# Substitutions in a nanobody designed against FliJ

The target is FliJ from Myxococcia, a protein of the flagellar export apparatus.

Target sequence: MAYRFRMEKLLRLKQLAEEESVRRLGQKMEGERECLRRAQAIEAGYDELVRELQQPLGAEELALVLDLLDRLSRQMRRALQDLERACQEVARQRAETTQKVCDRQAFERIREDDRERYCREQRKSERHRLDEVARALLPGALNIAEAEHE

The binder is a nanobody of 123 residues, numbered sequentially along the chain rather than by an antibody scheme.

Starting sequence: QVQLQESGGGLVQAGGSLRLSCAASERSFGYYAMGWFRQAPGREREFLAQISWLGGNTYYAESVKDRTTISRDNAKNTVYLEMNNLNADDTGIYFCAASEYYGLESEEFYAYWGQGTQVTVSS

The site on the target spans two helical stretches, E34 to E52 and E61 to Q75, with L57 in the loop between them. It mixes charged side chains with small and aliphatic ones.

All structures and effects on binding described here are computed predictions, not laboratory measurements. Each variant is made from the working design, the best so far, and compared with it. Initially that is the starting sequence, which has no reliably predicted position on the target.

## Y101W+L104I

With Y101W+L104I, the binder is predicted to hold the target about as firmly as before. In its CDR3, an aromatic ring grows and an aliphatic side chain moves its branch point. Neither version docks convincingly, so there are no contacts to compare, and the working design stands.

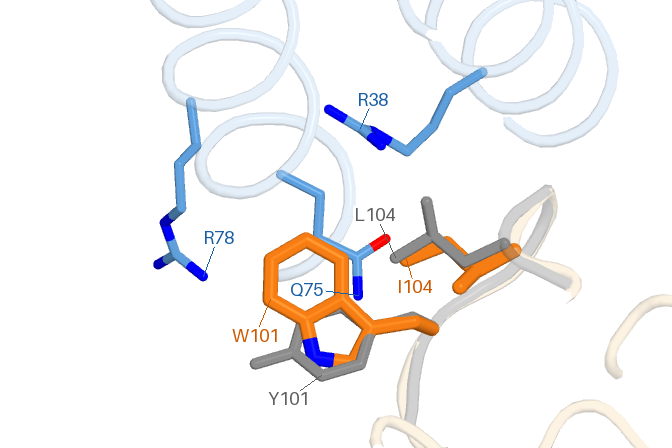
Y101W+L104I near target R38, Q75 and R78, with the old binder overlaid on the new pose, old side chains gray, new ones orange and target residues blue. The close-ups each come from a single predicted structure, whose polar contacts are dashed; the discussion ignores those that don't recur across predictions.

## S52R+Y102F

With S52R+Y102F in place, the binder underperforms the working design in the prediction. CDR2 gains a long, positive side chain and CDR3 loses a hydroxyl. The pose remains uncertain and either substitution could be responsible. Neither is kept.

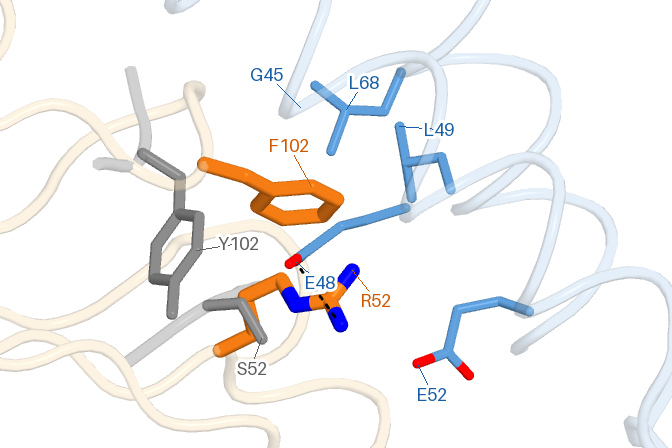
S52R+Y102F with target G45, E48, L49, E52 and L68.

## W53D+Y101F

For W53D+Y101F, predicted affinity worsens. A large CDR2 ring gives way to a small acid, while binder position 101 loses its hydroxyl. No dependable interface is available to explain the decline, and the pair is dropped.

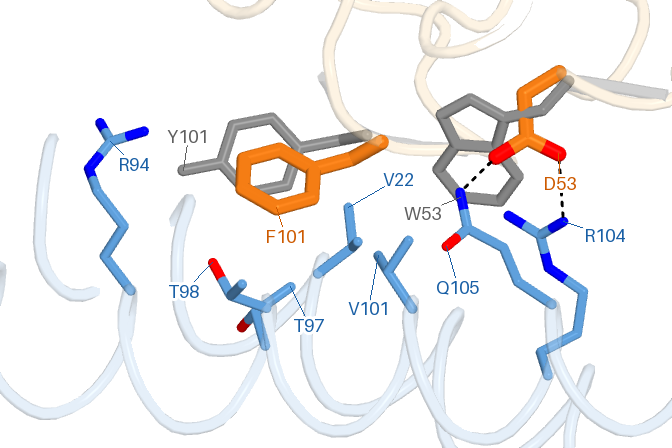
W53D+Y101F, with the old binder overlaid on the new pose, near target residues including R94, T97 and V101.

## E100S

According to the model, E100S probably leaves recognition of the target about the same. Removing this negative charge from CDR3 does not settle the binder's placement, and the working design keeps E100.

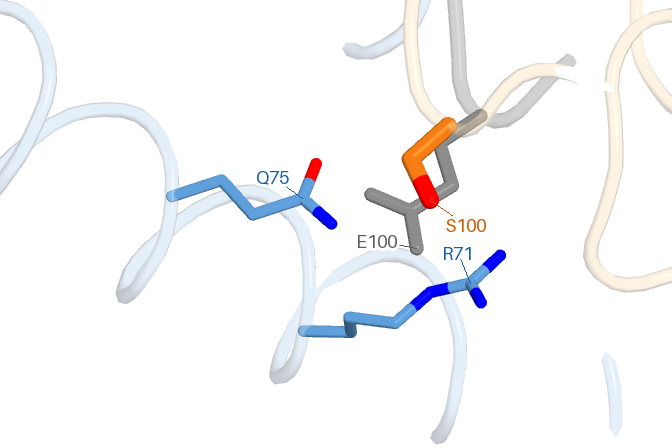
E100S with target R71 and Q75.

## Y31R+Y101N

Y31R+Y101N neither helps nor hurts predicted binding appreciably. Tyrosines in CDR1 and CDR3 become a charged and a neutral polar residue, and the pair is not retained. A tie between two poorly placed binders says little about what either position needs.

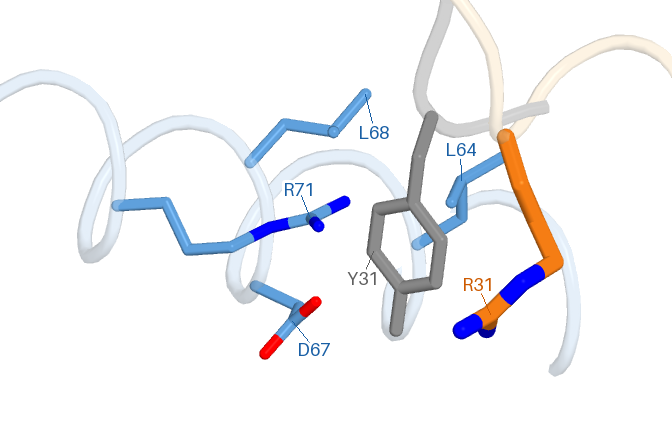
Y31R with target L64, D67, L68 and R71.

## S52Y+Y101F

With S52Y+Y101F, the binder is expected to hold the target less firmly and is set aside. Both variants that enlarge binder S52 fare worse, but so do both that contain Y101F. With no trustworthy pose and neither change tested alone, the cause stays open.

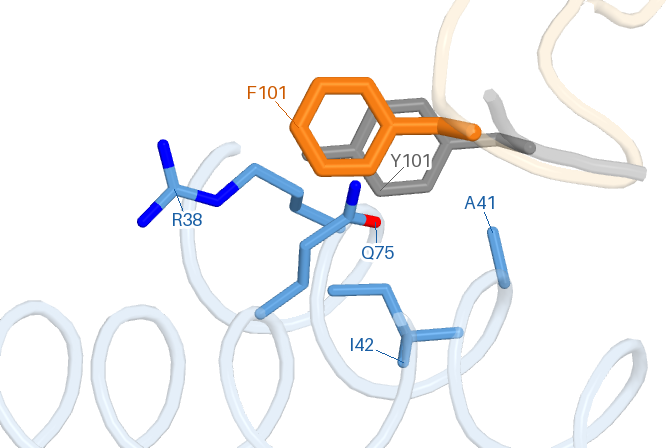
Y101F with target R38, A41, I42 and Q75.

## G30D+L54S

With G30D+L54S in place, the modelled binder falls short of the working design. A flexible CDR1 glycine becomes an acid, and a hydrophobic CDR2 residue becomes small and polar. Docking is still too uncertain to supply a reason, and both are discarded.

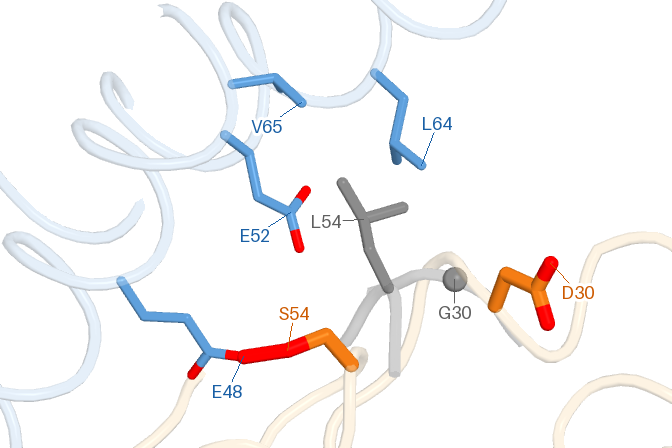
G30D+L54S with target E48, E52, L64 and V65.

## Y102W

For Y102W, predicted affinity improves greatly. The tyrosine version has no settled pose, whereas the binder now takes up a defined position, with W102 of CDR3 lying against target A44 and G45.

Alanine and glycine leave a shallow, exposed patch on a helix. The broad indole of tryptophan plausibly covers it more fully than a single ring can. Because this substitution comes alone, the gain belongs to it, and it enters the working design.

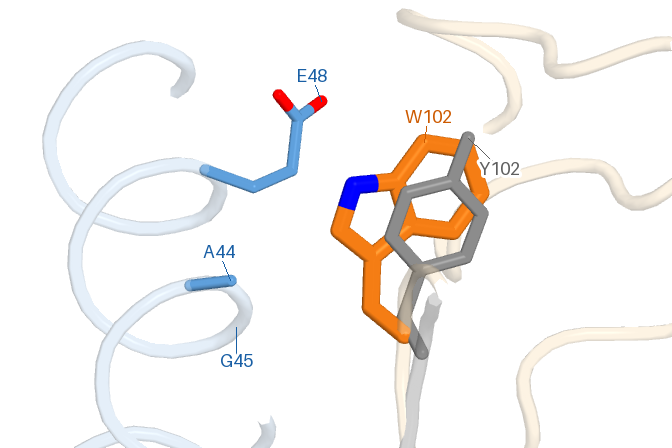
Y102W with target A44, G45 and E48.

## E105L+F109Y

According to the model, E105L+F109Y probably enhances recognition of the target. In CDR3, F109 only grazes target R37 and R38, while Y109 rests against target E34 and hydrogen bonds to it. Binder position 105 makes no persistent contact as either residue. Elsewhere, binder W53 gains packing with target L72, and binder L104 with target R38.

Tyrosine keeps the ring and adds a hydroxyl that can donate to a carboxylate, an attractive explanation. E105L could also contribute indirectly, however, so the credit goes to the pair. Both are carried forward.

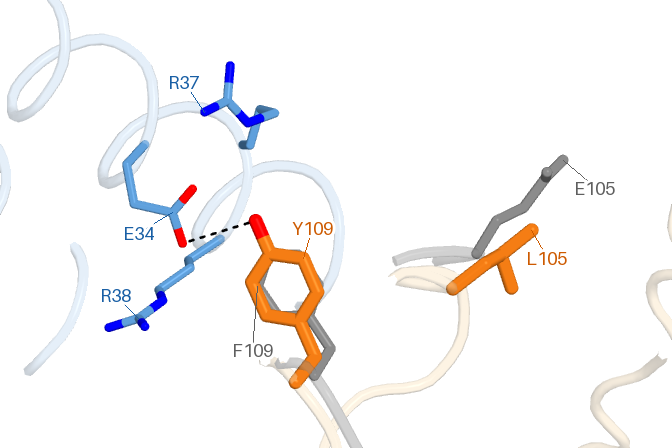
E105L+F109Y with target E34, R37 and R38.

## G30I+Y101D

G30I+Y101D hurts predicted binding severely. Binder G30 lightly brushes target L64 and L68, and binder Y101 packs against target I42, but neither replacement keeps a steady contact. The pose shifts. Binder Y31 loses its hydrogen bond to target D67 and its packing with R71, and binder S52 parts from target E48.

Aspartate is a poor partner for a hydrophobic isoleucine, and a branched residue in place of glycine may distort CDR1. Either could dislodge the binder, and the working design takes neither.

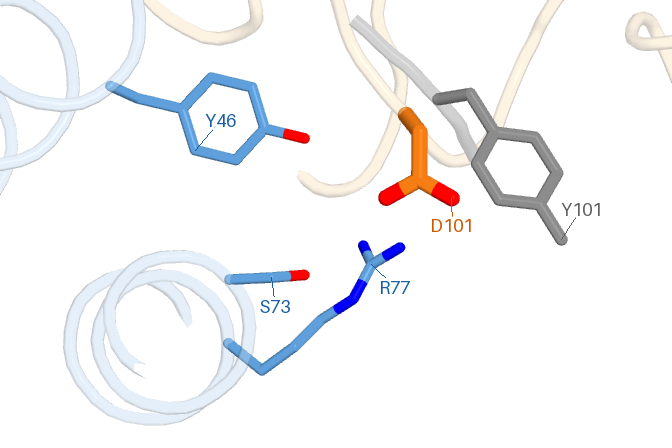
Y101D, with the old binder overlaid on the new pose, near target Y46, S73 and R77.

## A33V+T58A

With A33V+T58A, the binder is predicted to hold the target more firmly. Neither position, in CDR1 and CDR2 respectively, touches the target consistently before or after. The gains appear in CDR3, where Y101 picks up packing with target R38 and W102 renews its contact with target A44.

The substitutions may adjust how the loops sit, although the contacts do not reveal how, or which one matters. Both join the working design.

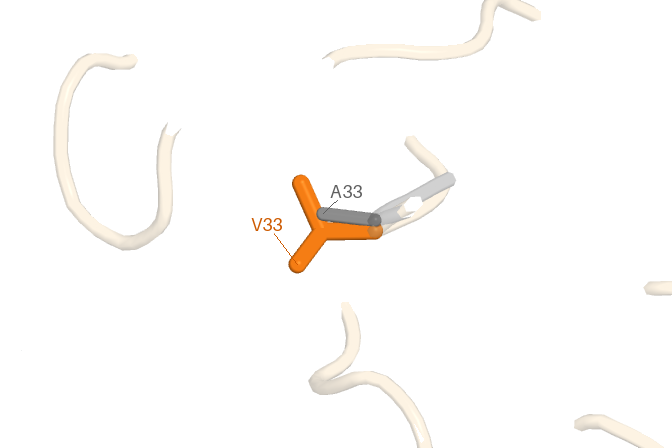
A33V, with no target residue close enough to be drawn.

## L54I

With L54I in place, the binder roughly matches the working design in predicted binding. In CDR2, leucine contacts target E52, E61 and V65. Isoleucine keeps E52 and V65 and trades E61 for L64. The two isomers apparently offer equivalent hydrophobic surface here, and L54 stays.

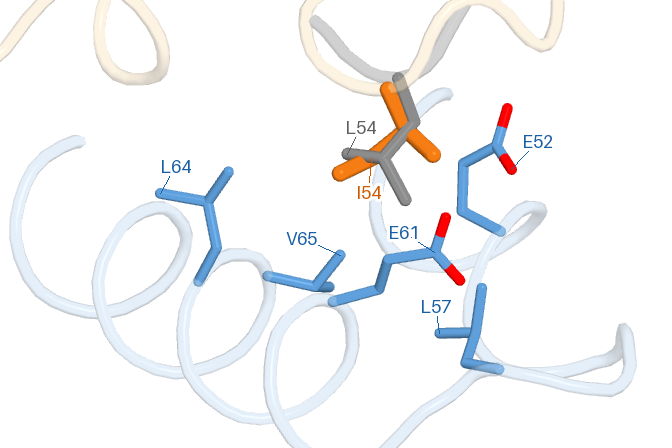
L54I with target E52, L57, E61, L64 and V65.

## E100D

For E100D, predicted affinity is essentially maintained. Both acids merely skim target Q75. Binder N57 gains packing with target E48, while binder L54 loses it with target E52. Together with the earlier tie for serine, this suggests a peripheral position. E100 remains.

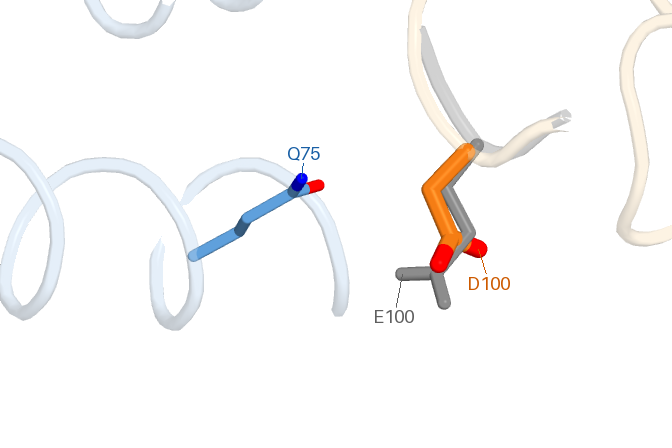
E100D with target Q75.

## W53I

According to the model, W53I probably impairs recognition of the target. The CDR2 tryptophan bridges both helices, touching target G45 and L49 on one and L68 on the other. Isoleucine reaches only L68.

Neighboring binder residues rearrange: S52 hydrogen bonds to target E52, L54 exchanges target E61 for L49, and N57 packs against target E48 but loses its hydrogen bond there. These changes evidently do not compensate. Hydrophobicity seems insufficient without the reach of the large ring, so W53 is kept.

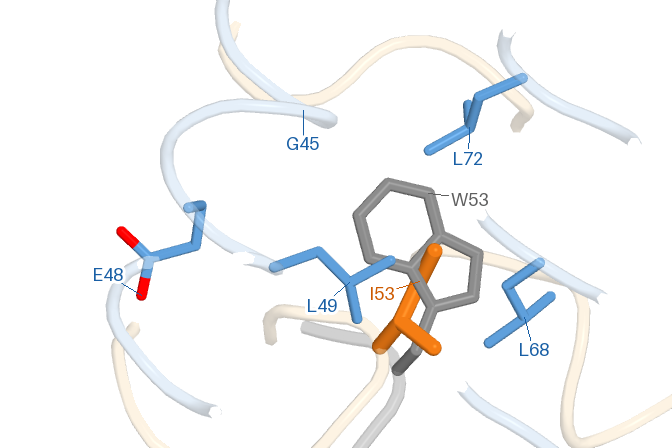
W53I with target G45, E48, L49, L68 and L72.

## Y31S+W102Y

Y31S+W102Y hurts predicted binding. Binder Y31 lies against target L64, D67, L68 and R71 and hydrogen bonds to D67, whereas serine offers only a backbone hydrogen bond to R71. At binder position 102, tyrosine retains target G45 and E48 but lets go of A44.

Binder E100 gains a hydrogen bond to target Q75. However, the hydrogen bonds from binder N57 to target E48 and binder Y101 to target R38 disappear, as does the packing of binder Y109 against R38. Reversing Y102W probably costs something, given its earlier effect, but the share due to Y31S is unknown. The pair is not adopted.

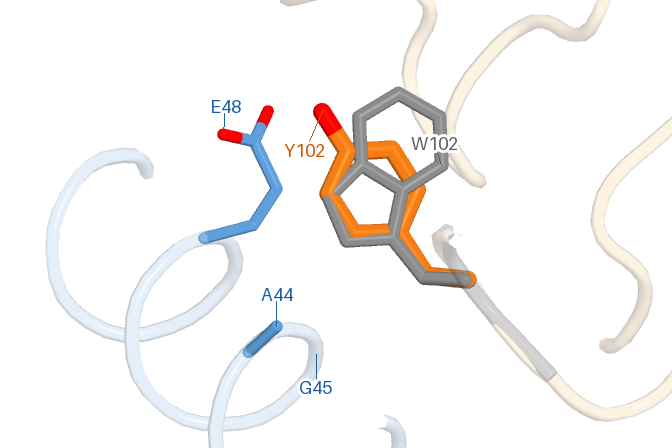
W102Y with target A44, G45 and E48.

## The resulting design

The best design overall is A33V+T58A+Y102W+E105L+F109Y. It is predicted to bind far better than the starting nanobody, with a confidently modelled interface.

Final sequence: QVQLQESGGGLVQAGGSLRLSCAASERSFGYYVMGWFRQAPGREREFLAQISWLGGNAYYAESVKDRTTISRDNAKNTVYLEMNNLNADDTGIYFCAASEYWGLLSEEYYAYWGQGTQVTVSS

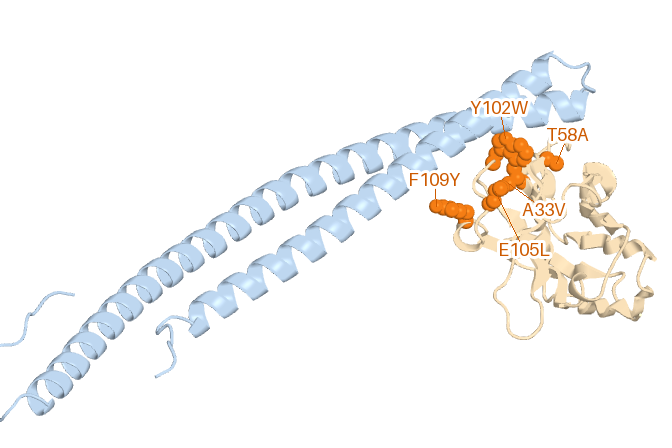
The whole final complex, with the target pale blue, the binder pale orange and side chains that differ from the start as orange spheres.

## What this target asks of a binder

The predictions favor broad aromatic side chains laid across the helices. The best evidence, from single substitutions, is for tryptophan at binder position 102, over target A44, G45 and E48, and at 53, spanning target G45, L49 and L68.

Around these, the models favor tyrosines that both pack and hydrogen bond: binder Y31 with target D67, Y101 with R38 and Y109 with E34. None is tested alone, so their individual worth is less certain. Binder position 54 accepts leucine or isoleucine against target V65. Binder L104 covers target R38 and A41, and binder S52 and N57 meet target E48. Position 100 appears tolerant, while V33, A58 and L105 arrive in favorable pairs without steady contacts of their own.

The predictions argue against shrinking either tryptophan and, most strongly, against combining a bulky residue at binder position 30 with an acid at 101.